# Reworking a Nanobody Interface on a NifU Domain Protein

The target is a nitrogen-fixing NifU domain protein from Geobacteraceae.

Target sequence: MAELFSTKIWDHARNPRNRGFLKDADVLVQAGDPDKGDALLYLLKIEAEQVLDARFLARGSATAVAASSVATELAIGKSLDEVLAIRHGAIAAALGGLPEDKMHCCQMAVSALHAAVQQYRGTAEEADTRLATGLGARG

The binder is a nanobody; residues in both proteins are numbered sequentially along the chain shown.

Starting binder sequence: DVQLVESGGGLVQPGGSLRLSCAASESIFWFLFIAWYRQGPGEQRELVAVIFENIILGYADSVKGRFTISRDNAKNMVYLLMSNLRPEDTAVYYCNRPSIIPWGQGTQVTVSS

Co-folded model of the target and the binder:
Amino acid sequence: MAELFSTKIWDHARNPRNRGFLKDADVLVQAGDPDKGDALLYLLKIEAEQVLDARFLARGSATAVAASSVATELAIGKSLDEVLAIRHGAIAAALGGLPEDKMHCCQMAVSALHAAVQQYRGTAEEADTRLATGLGARG
Amino acid sequence: DVQLVESGGGLVQPGGSLRLSCAASESIFWFLFIAWYRQGPGEQRELVAVIFENIILGYADSVKGRFTISRDNAKNMVYLLMSNLRPEDTAVYYCNRPSIIPWGQGTQVTVSS
């Protein structure tokens, strides 16, 4: 018997949360592998070490869209350390489980969230270094 | 090191059109997404449009329906066609792949009567 996707997967794929543009995003990271037909981009607005808003832009499989929908929901309102603690199992659980051959979508979504935090923190460290040296301070 | 150079800005009346160009110094085929940003006077740089390969991923709400992003990998060019321009579109426009490519000097668009 072919395995059926849960109603939560279909809900998130057909009615994705937070799909859309975030013009004042602090960080943009690629998610997914376009060689596998997925084109996904995560956009996060971060203030005071907290994810204030998260959106994604996507063309991809139903499970990639569903995983991204859940990932953004889990990230909004979290501290950056809490985002780094998100694991792909939390996304899978929110979707009511996924077949093993689709779990890579949850892993991809988590990797993108973690990369976004790391990219944001790298930029912040560079700015602090410039202020400390008095060089490259920018109005 | 890939550089992106913006051009095509200018002074235009409200309702007018401009086509901005973004020329890459090398092939941009490995940069899956390329984006246009703008920065108005006293404002933070904001995302305007994103293209991923040949797929338009999105536009800012303020420009949707008026701006079109496109890409020509054979010419190493990305474009932003701006129609029905408004004074609030006045900004320096940049094309970029953030965290990979340094910001260019941008191209000034001024919309005034």
């Amino acid at each position: 018997m072919a395995e059926l996707f849960s109603t939560k997967i279909w809900d998130h794929a057909r009615n994705p949360r937070n799909r859309g543009f975030l013009k004042d995003a602090d960080v943009l990271v690629q998610a997914g592998d376009p060689d596998k037909g997925d084109a996904l981009l995560y956009l996060l607005k971060i203030e005071a070490e907290q994810v204030l808003d998260a959106r994604f832009l996507a063309r991809g499989s139903a499970t990639a869209v569903a995983a991204s929908s859940v990932a953004t929901e889990l990230a909004i309102g979290k501290s950056l350390d809490e985002v780094l603690a998100i694991r792909h199992g939390a996304i899978a659980a929110a979707l009511g489980g996924l077949p093993e051959d689709k779990m890579h979508c949850c892993q991809m979504a988590v990797s993108a969230l973690h990369a976004a935090v790391q990219q944001y923190r790298g930029t912040a460290e560079e700015a602090d270094t410039r202020l400390a040296t008095g060089l490259g301070a920018r109005g | 090191d890939v550089q992106l150079v913006e051009s095509g800005g200018g002074l235009v009346q409200p309702g007018g059109s401009l086509r901005l160009s973004c020329a890459a110094s090398e092939s941009i085929f490995w940069f899956l997404f390329i984006a246009w940003y703008r920065q108005g006077p006293g404002e933070q740089r904001e995302l305007v449009a994103v293209i991923f390969e040949n797929i338009i991923l999105g536009y800012a709400d303020s420009v949707k329906g008026r701006f079109t992003i496109s890409r020509d990998n054979a010419k190493n060019m990305v474009y932003l066609l701006m129609s029905n321009l408004r004074p609030e579109d006045t900004a320096v426009y940049y094309c970029n792949r953030p965290s990979i490519i340094p910001w260019g000097q941008g191209t000034q668009v001024t919309v005034s009567s």

Every structure and every binding outcome below is a structure model's prediction; no assay has measured any of them.

## Step 1: P98G

The first substitution replaces Pro98, in CDR3 of the binder, with glycine. In the parent, Pro98 makes no lasting contact with the target.

The predicted annotation for P98G is affinity-enhancing, and the variant becomes the new parent. Gly98 now grazes target Leu28, and binder Ile100 settles on target Gln119. In exchange, binder Phe52 leaves Pro34 and binder Ser99 leaves Gln119. Glycine is the most flexible residue and proline the most rigid, so a freer CDR3 may explain the gain.

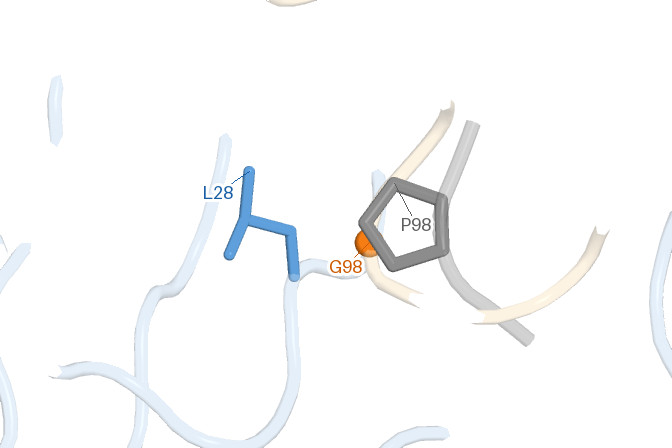
P98G beside target Leu28, with the old side chain in gray, the new residue in orange and the target in blue. These views use one predicted model apiece and draw its polar contacts as dashes; the description keeps to bonds found in a majority of the models.

## Step 2: F33Q + F52G + Y59V

These substitutions fall in CDR1 (33) and CDR2 (52 and 59). In the parent, Phe33 lies against target Leu28, Gln30 and Leu41, Phe52 covers Ala39, and Tyr59 lightly touches Phe21.

Per the model, binding after F33Q + F52G + Y59V, relative to the parent, moves sharply downward, so the parent stands. The Gln33 side chain hydrogen-bonds to the backbone of target Gln30, but Gly52 only brushes that residue, Val59 adds nothing new, and the pose shifts. Two aromatic rings are gone from a largely hydrophobic patch, which probably costs more than one hydrogen bond returns. The substitutions are not separated here.

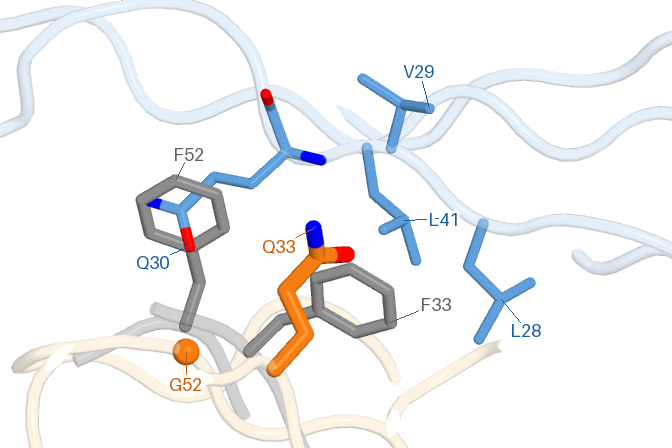
F33Q and F52G near target Leu28, Val29, Gln30 and Leu41.

## Step 3: F33A + V50I + Y59T

Position 33 changes again, now with Val50 and Tyr59 of CDR2. Phe33 has the contacts just described, Val50 sits on target Phe21 and Leu41, and Tyr59 lightly touches Phe21.

Predicted engagement of the target by the F33A + V50I + Y59T variant wanes strongly, and the parent is kept. Ala33 still reaches Gln30 and Leu41, and its backbone hydrogen-bonds to Gln30, but it no longer meets Leu28. Ile50 adds Leu28 to its neighbors, Thr59 touches Phe21 as lightly as before, and the pose shifts. The small alanine probably fills less of the space that Phe33 held, though the combination hides each share.

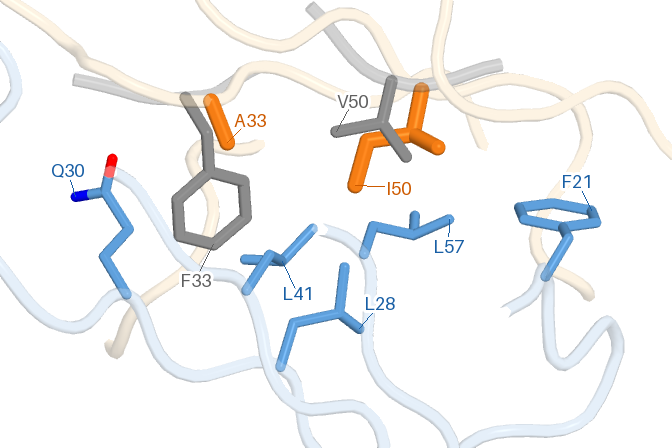
F33A and V50I near target Phe21, Leu28, Gln30, Leu41 and Leu57.

## Step 4: N54S + I101P

Asn54 is in CDR2 and Ile101 in CDR3. Neither makes a steady contact with the target in the parent.

Once N54S + I101P is introduced, the binder becomes, by prediction, a weaker binder, and the parent is retained. Ser54 remains free of the target, while Pro101 gains a contact with Thr123. Elsewhere, binder Leu32 loses its hold on Pro34. These modest changes do not clearly explain the result.

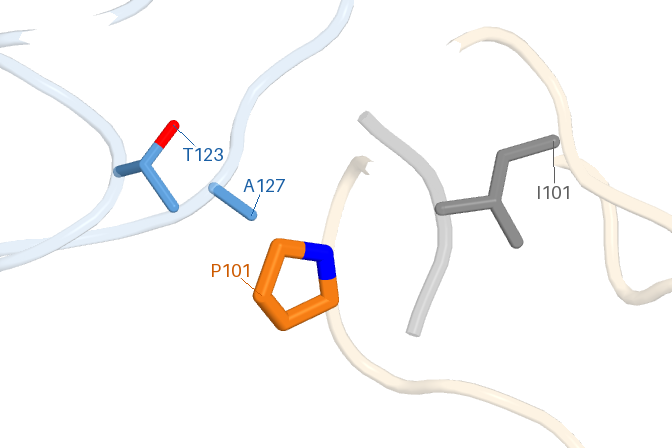
I101P near target Thr123 and Ala127.

## Step 5: S99Y

Ser99, in CDR3, lightly touches target Asp26 and Thr123 in the parent. This step replaces it with tyrosine.

Within the binder, the S99Y change is predicted to decrease its affinity for the target, so it is not carried forward. The Tyr99 side chain hydrogen-bonds to the backbone of Ala25 and lies against Asp26 and Val27, yet the whole pose shifts. A likely reason is bulk: the large ring may gain its own contacts only by disturbing the rest of the fit.

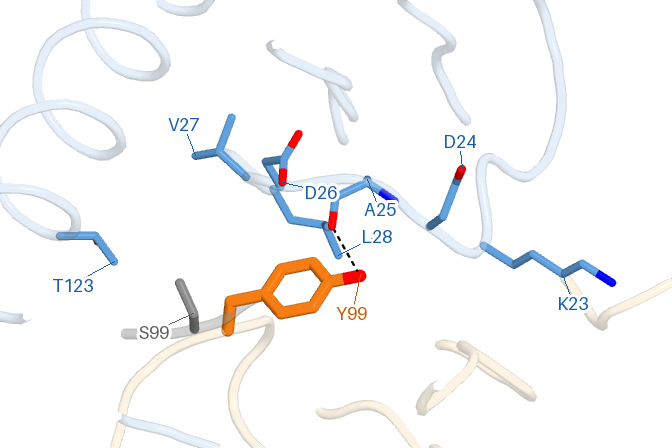
S99Y near target Lys23, Asp24, Ala25, Asp26, Val27, Leu28 and Thr123.

## Step 6: I55M + R97D

Ile55, in CDR2, rests on target Arg59. Arg97, in CDR3, lightly touches target Gln30. They become methionine and aspartate.

Here is the call for I55M + R97D: predicted binding is far down, and the parent remains. The model does not place the variant reliably, so its new contacts cannot be read. R97D reverses a charge, a harsher change than swapping one hydrophobic side chain for another, and may be the more damaging of the two. The pair does not prove it.

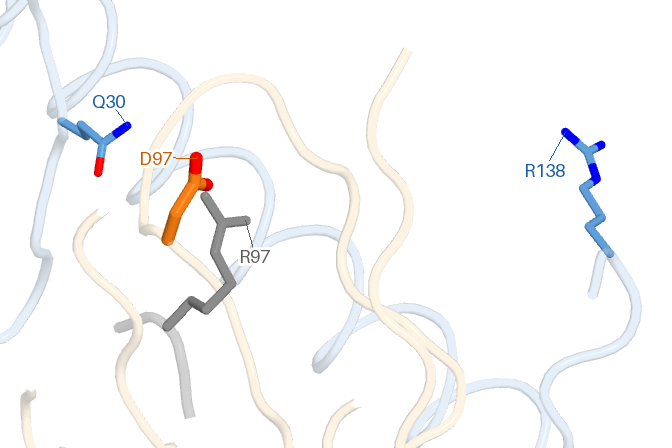
R97D near target Gln30 and Arg138.

## Step 7: P102L

Pro102, near the end of CDR3, has no steady target contact in the parent. Leucine takes its place.

The predicted annotation for P102L is strongly affinity-reducing, and the parent is unchanged. Leu102 also makes no steady contact, but the pose shifts around it. The Gly98 backbone hydrogen-bonds to Gln119, and Ile100 and Ile101 move onto Thr123, with Ile100 leaving Gln119. The contacts do not explain so large a predicted loss; proline's rigidity may help hold CDR3 in shape.

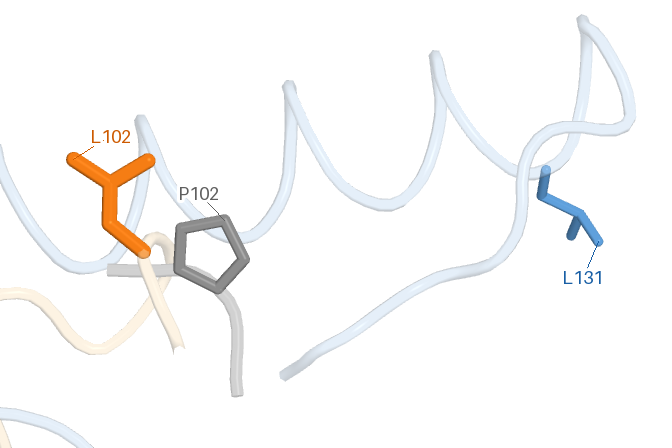
P102L near target Leu131.

## Step 8: F33V

Here Phe33 changes alone. Its ring lies against target Leu28, Gln30 and Leu41, and valine replaces it.

Per the model, binding after F33V, relative to the parent, moves sharply downward, so Phe33 stays. Val33 keeps Gln30 and Leu41 but loses Leu28. Phe52 and Glu53 of the binder pick up Pro34, while Leu32 lets it go. In this parent, the smaller side chain probably leaves hydrophobic surface uncovered.

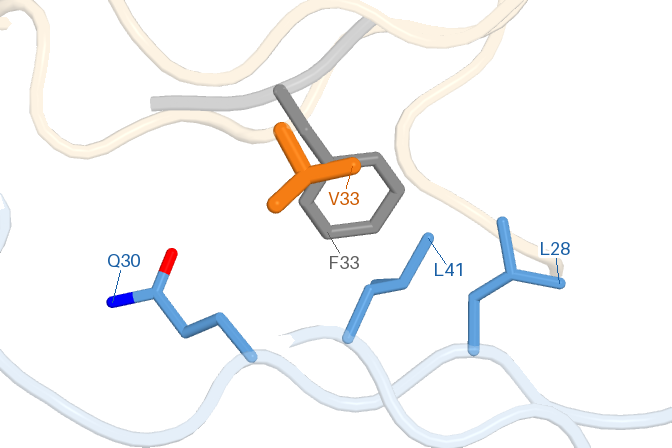
F33V near target Leu28, Gln30 and Leu41.

## Step 9: L32I + S99T

Leu32, in CDR1, sits on target Gln30 and Pro34. Ser99 lightly touches Asp26 and Thr123. The replacements are isoleucine and threonine.

Predicted engagement of the target by the L32I + S99T variant wanes, and the parent is kept. Ile32 has no steady contact, and Thr99 keeps only a light touch on Asp26. The pose shifts, with Phe52 gaining Pro34 and binder Leu57 losing Leu41. Leucine and isoleucine are equally hydrophobic, so side-chain shape may matter at position 32, but Thr99 could share the blame.

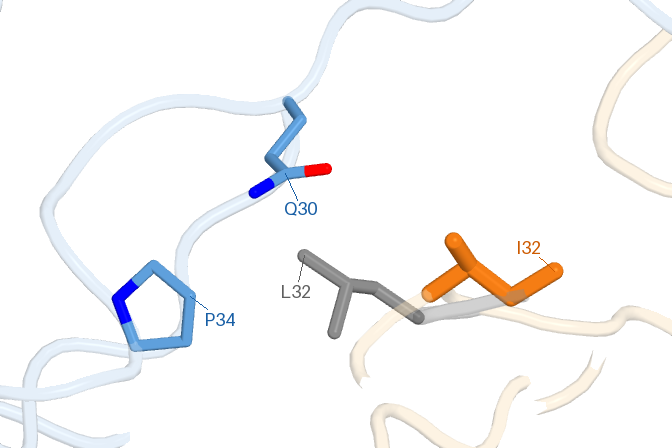
L32I near target Gln30 and Pro34.

## Step 10: E53G + N54S + I55S

This step rewrites a stretch of CDR2. Glu53 lightly touches target Pro34, Asn54 touches nothing steadily, and Ile55 rests on Arg59.

Once E53G + N54S + I55S is introduced, the binder becomes, by prediction, a tighter binder, and this variant is the new parent. Gly53 and Ser55 keep the contacts of the residues they replace, and Ser54 still has none. The backbones of Phe31 and Phe33 now hydrogen-bond to Gln30, and Phe52 reaches Pro34. Leu32 loses Gln30 and Pro34 as steady partners, and Leu57 loses Leu41. Removing Glu53 probably eases charge repulsion, since Pro34 lies between Asp33 and Asp35, but the set is not separated.

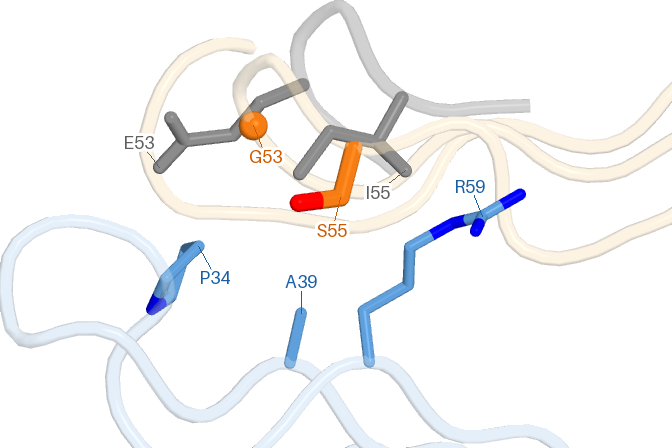
E53G and I55S near target Pro34, Ala39 and Arg59.

## Step 11: L32P + Y59R

In the new parent, Leu32 only grazes target Gln30, and Tyr59 lightly touches Phe21. They become proline and arginine.

Within the binder, the L32P + Y59R change is predicted to decrease its affinity for the target, so neither substitution is carried forward. Pro32 sits more firmly on Gln30, Arg59 touches Phe21 no better than tyrosine did, and Leu57 regains Leu41. However, the backbone hydrogen bonds from Phe31 and Phe33 to Gln30 disappear, and Phe52 leaves Leu40. Rigid proline may disturb the neighboring CDR1 backbone.

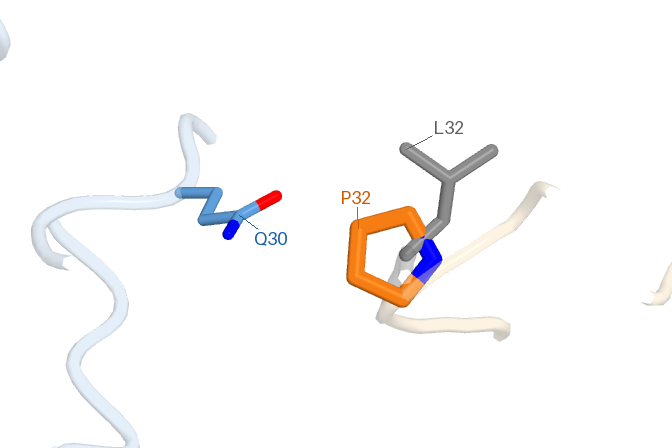
L32P near target Gln30.

## Step 12: F52H

Phe52, in CDR2, covers target Gln30, Pro34, Ala39 and Leu40. Histidine replaces it.

Here is the call for F52H: predicted binding is down, and Phe52 is retained. His52 still lies on Gln30, Pro34 and Ala39, and its side chain hydrogen-bonds to the backbone of Leu40. Binder Leu57 also moves onto Leu40. Histidine is aromatic but more polar than phenylalanine, which probably suits this hydrophobic surface less well.

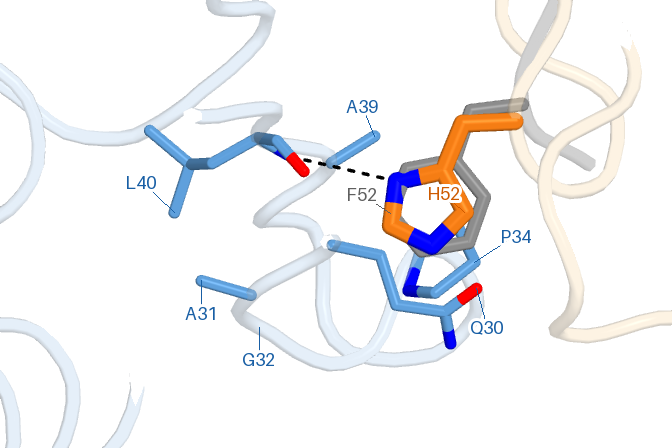
F52H near target Gln30, Ala31, Gly32, Pro34, Ala39 and Leu40.

## Step 13: L57P + G58Q + Y59F

At the end of CDR2, binder Leu57 lies on target Ala39, Leu57 and Arg59, while Gly58 and Tyr59 lightly touch Phe21.

The predicted annotation for L57P + G58Q + Y59F is affinity-reducing, and the parent stands. Pro57 loses steady contact, Gln58 settles on target Phe21 and Leu57, and Phe59 changes little. As the pose shifts, Phe52 gains Leu41 and Ser54 hydrogen-bonds to Asp35, but Val50 leaves Leu41 and Ser55 leaves Arg59. The lost leucine contacts are a plausible cause, though not an isolated one.

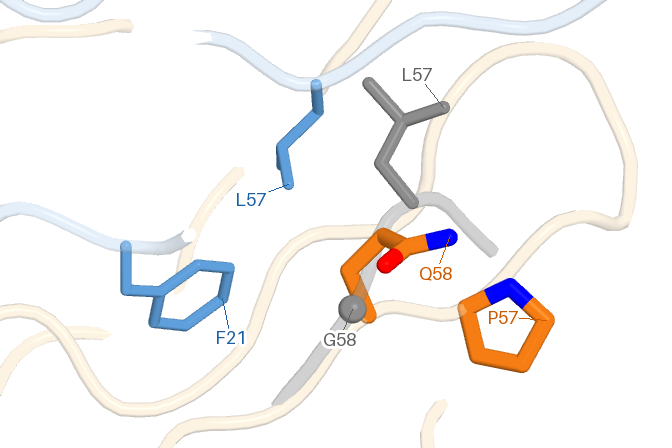
L57P and G58Q near target Phe21 and Leu57.

## Step 14: F52M

Phe52, still on target Gln30, Pro34, Ala39 and Leu40, now becomes methionine.

Per the model, binding after F52M, relative to the parent, moves neither up nor down, and the parent is kept. Met52 holds all the old neighbors and adds Leu41, while Phe31 gains Pro34. Methionine is hydrophobic and flexible, so it can plausibly stand in for the ring.

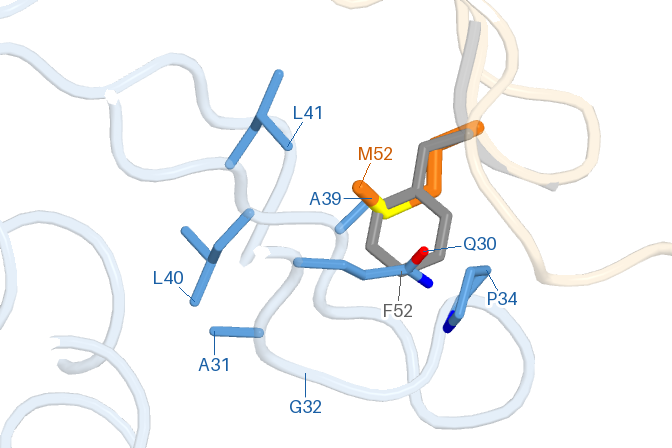
F52M near target Gln30, Ala31, Gly32, Pro34, Ala39, Leu40 and Leu41.

## Step 15: F33V + G58A

Phe33 lies on target Leu28, Gln30 and Leu41, and its backbone hydrogen-bonds to Gln30. Gly58 lightly touches Phe21. They become valine and alanine.

Predicted engagement of the target by the F33V + G58A variant intensifies, and it becomes the new parent. Val33 keeps Gln30 and Leu41, while Ala58 settles on target Phe21 and Leu57. The pose shifts: Leu32 meets Asp33, Phe52 adds Leu41, and the Ser54 backbone hydrogen-bonds to Asp35. The Phe31 backbone bond to Gln30 and the Ile100 contact with Gln119 are lost. Alanine's added methyl group probably helps on this hydrophobic spot, but the pair does not show how the gain divides.

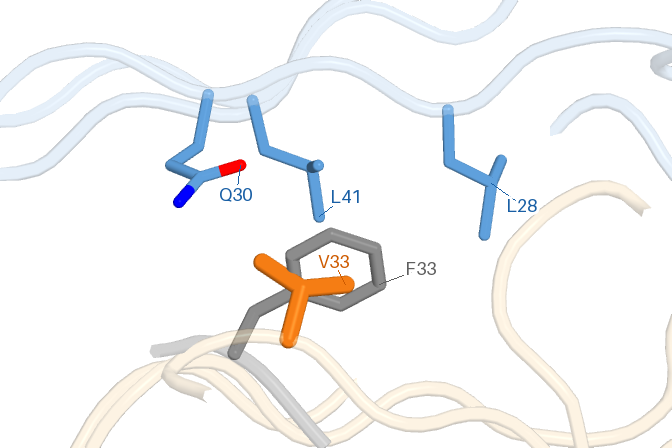
F33V near target Leu28, Gln30 and Leu41.

## Step 16: S99N + I100L

In CDR3, Ser99 lightly touches target Thr123, and Ile100 lightly touches Gln119. They become asparagine and leucine.

Once S99N + I100L is introduced, the binder becomes, by prediction, neither a tighter nor a weaker binder, so the parent stays. The Asn99 side chain hydrogen-bonds to the backbone of Asp26, and Leu100 sits on Gln119. Leu32 leaves Asp33, and Arg97 loses its hydrogen bond to Gln30. Gains and losses may simply balance.

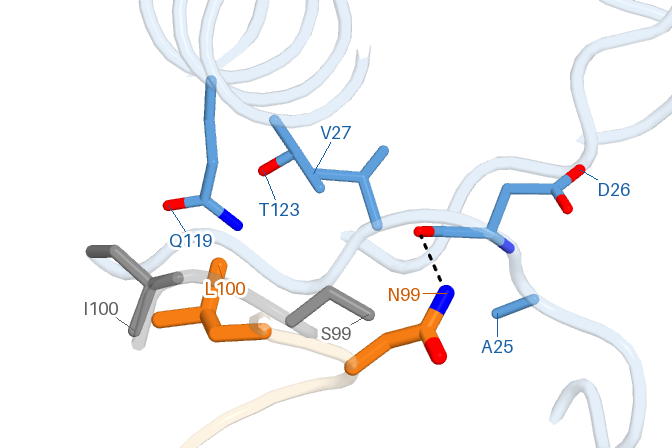
S99N and I100L near target Ala25, Asp26, Val27, Gln119 and Thr123.

## Step 17: R97V + G98L + I100L

Arg97 hydrogen-bonds to target Gln30, Gly98 lightly touches Asp26 and Leu28, and Ile100 lightly touches Gln119. All become hydrophobic side chains.

Within the binder, the R97V + G98L + I100L change is predicted to decrease its affinity for the target greatly, and the parent is kept. The variant's placement is too uncertain to read contacts from. Valine's side chain cannot replace arginine's hydrogen bond, a likely part of the loss, but the combination leaves the shares open.

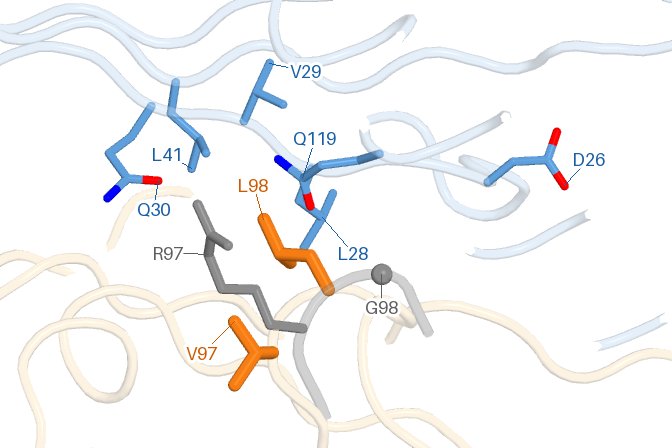
R97V and G98L near target Asp26, Leu28, Val29, Gln30, Leu41 and Gln119.

## Step 18: I100L + I101P

Ile100 lightly touches target Gln119, and Ile101 has no steady contact. They become leucine and proline.

Here is the call for I100L + I101P: predicted binding is flat, and the parent is not replaced. Leu100 sits on Gln119 and Pro101 on Thr123, while Arg97 again loses its hydrogen bond to Gln30. As in step 16, new contacts on the helix may only offset that loss.

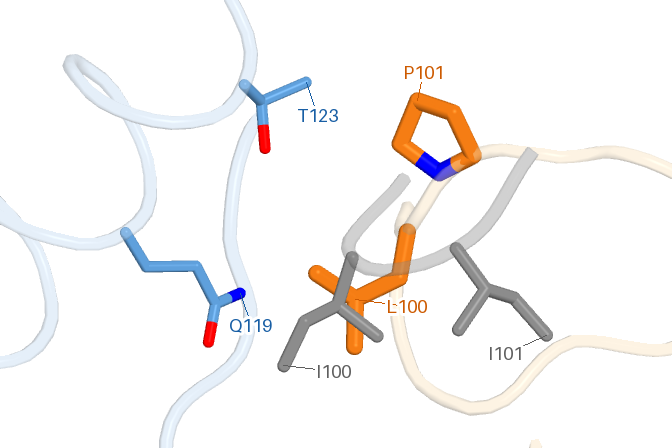
I100L and I101P near target Gln119 and Thr123.

## The final design

The best design is the variant from step 15, which carries P98G, E53G, N54S, I55S, F33V and G58A. Its binding is predicted to be far stronger than that of the starting binder.

Final binder sequence: DVQLVESGGGLVQPGGSLRLSCAASESIFWFLVIAWYRQGPGEQRELVAVIFGSSILAYADSVKGRFTISRDNAKNMVYLLMSNLRPEDTAVYYCNRGSIIPWGQGTQVTVSS

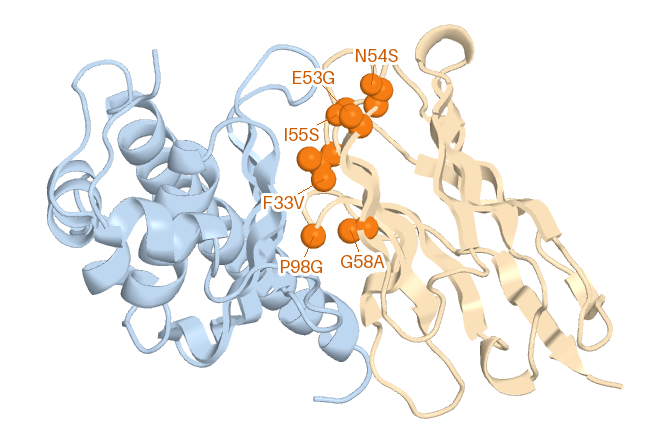
The whole final complex, with the target in pale blue, the binder in pale orange and the side chains that differ from the start as orange spheres.

## What this target wants from a binder

The predictions favor a hydrophobic center with polar contacts around it. At binder position 52, a large hydrophobic side chain suits target Pro34, Ala39, Leu40 and Leu41: phenylalanine and methionine look equivalent, and histidine looks weaker. Position 33 also faces hydrophobic surface, but its best size depends on context. Valine is predicted to be much weaker in the earlier parent, yet it belongs to the best design alongside Ala58. That alanine fits target Phe21 and Leu57.

Around this center, Glu46 forms a salt bridge with target Lys23, and Leu47 covers Phe21, Lys23 and Leu28; neither was varied. Small residues at 53 to 55 are favored as a set, with Ser54 and Ser55 hydrogen-bonding to Asp35. Adding negative charge near target Asp33 and Asp35 looks unwise.

In CDR3, the predictions favor Arg97 to reach Gln30, Gly98 for flexibility, and Pro102, whose replacement by leucine is costly. Losing Arg97 coincides with large predicted losses, though always alongside other substitutions. Tyrosine at 99 looks too bulky, while positions 100 and 101 tolerate change in the final parent. Leu32 and Tyr59 are best left alone for now: their replacements appear only in weaker combinations, or at 59 in much weaker ones too, so their own effects remain unresolved.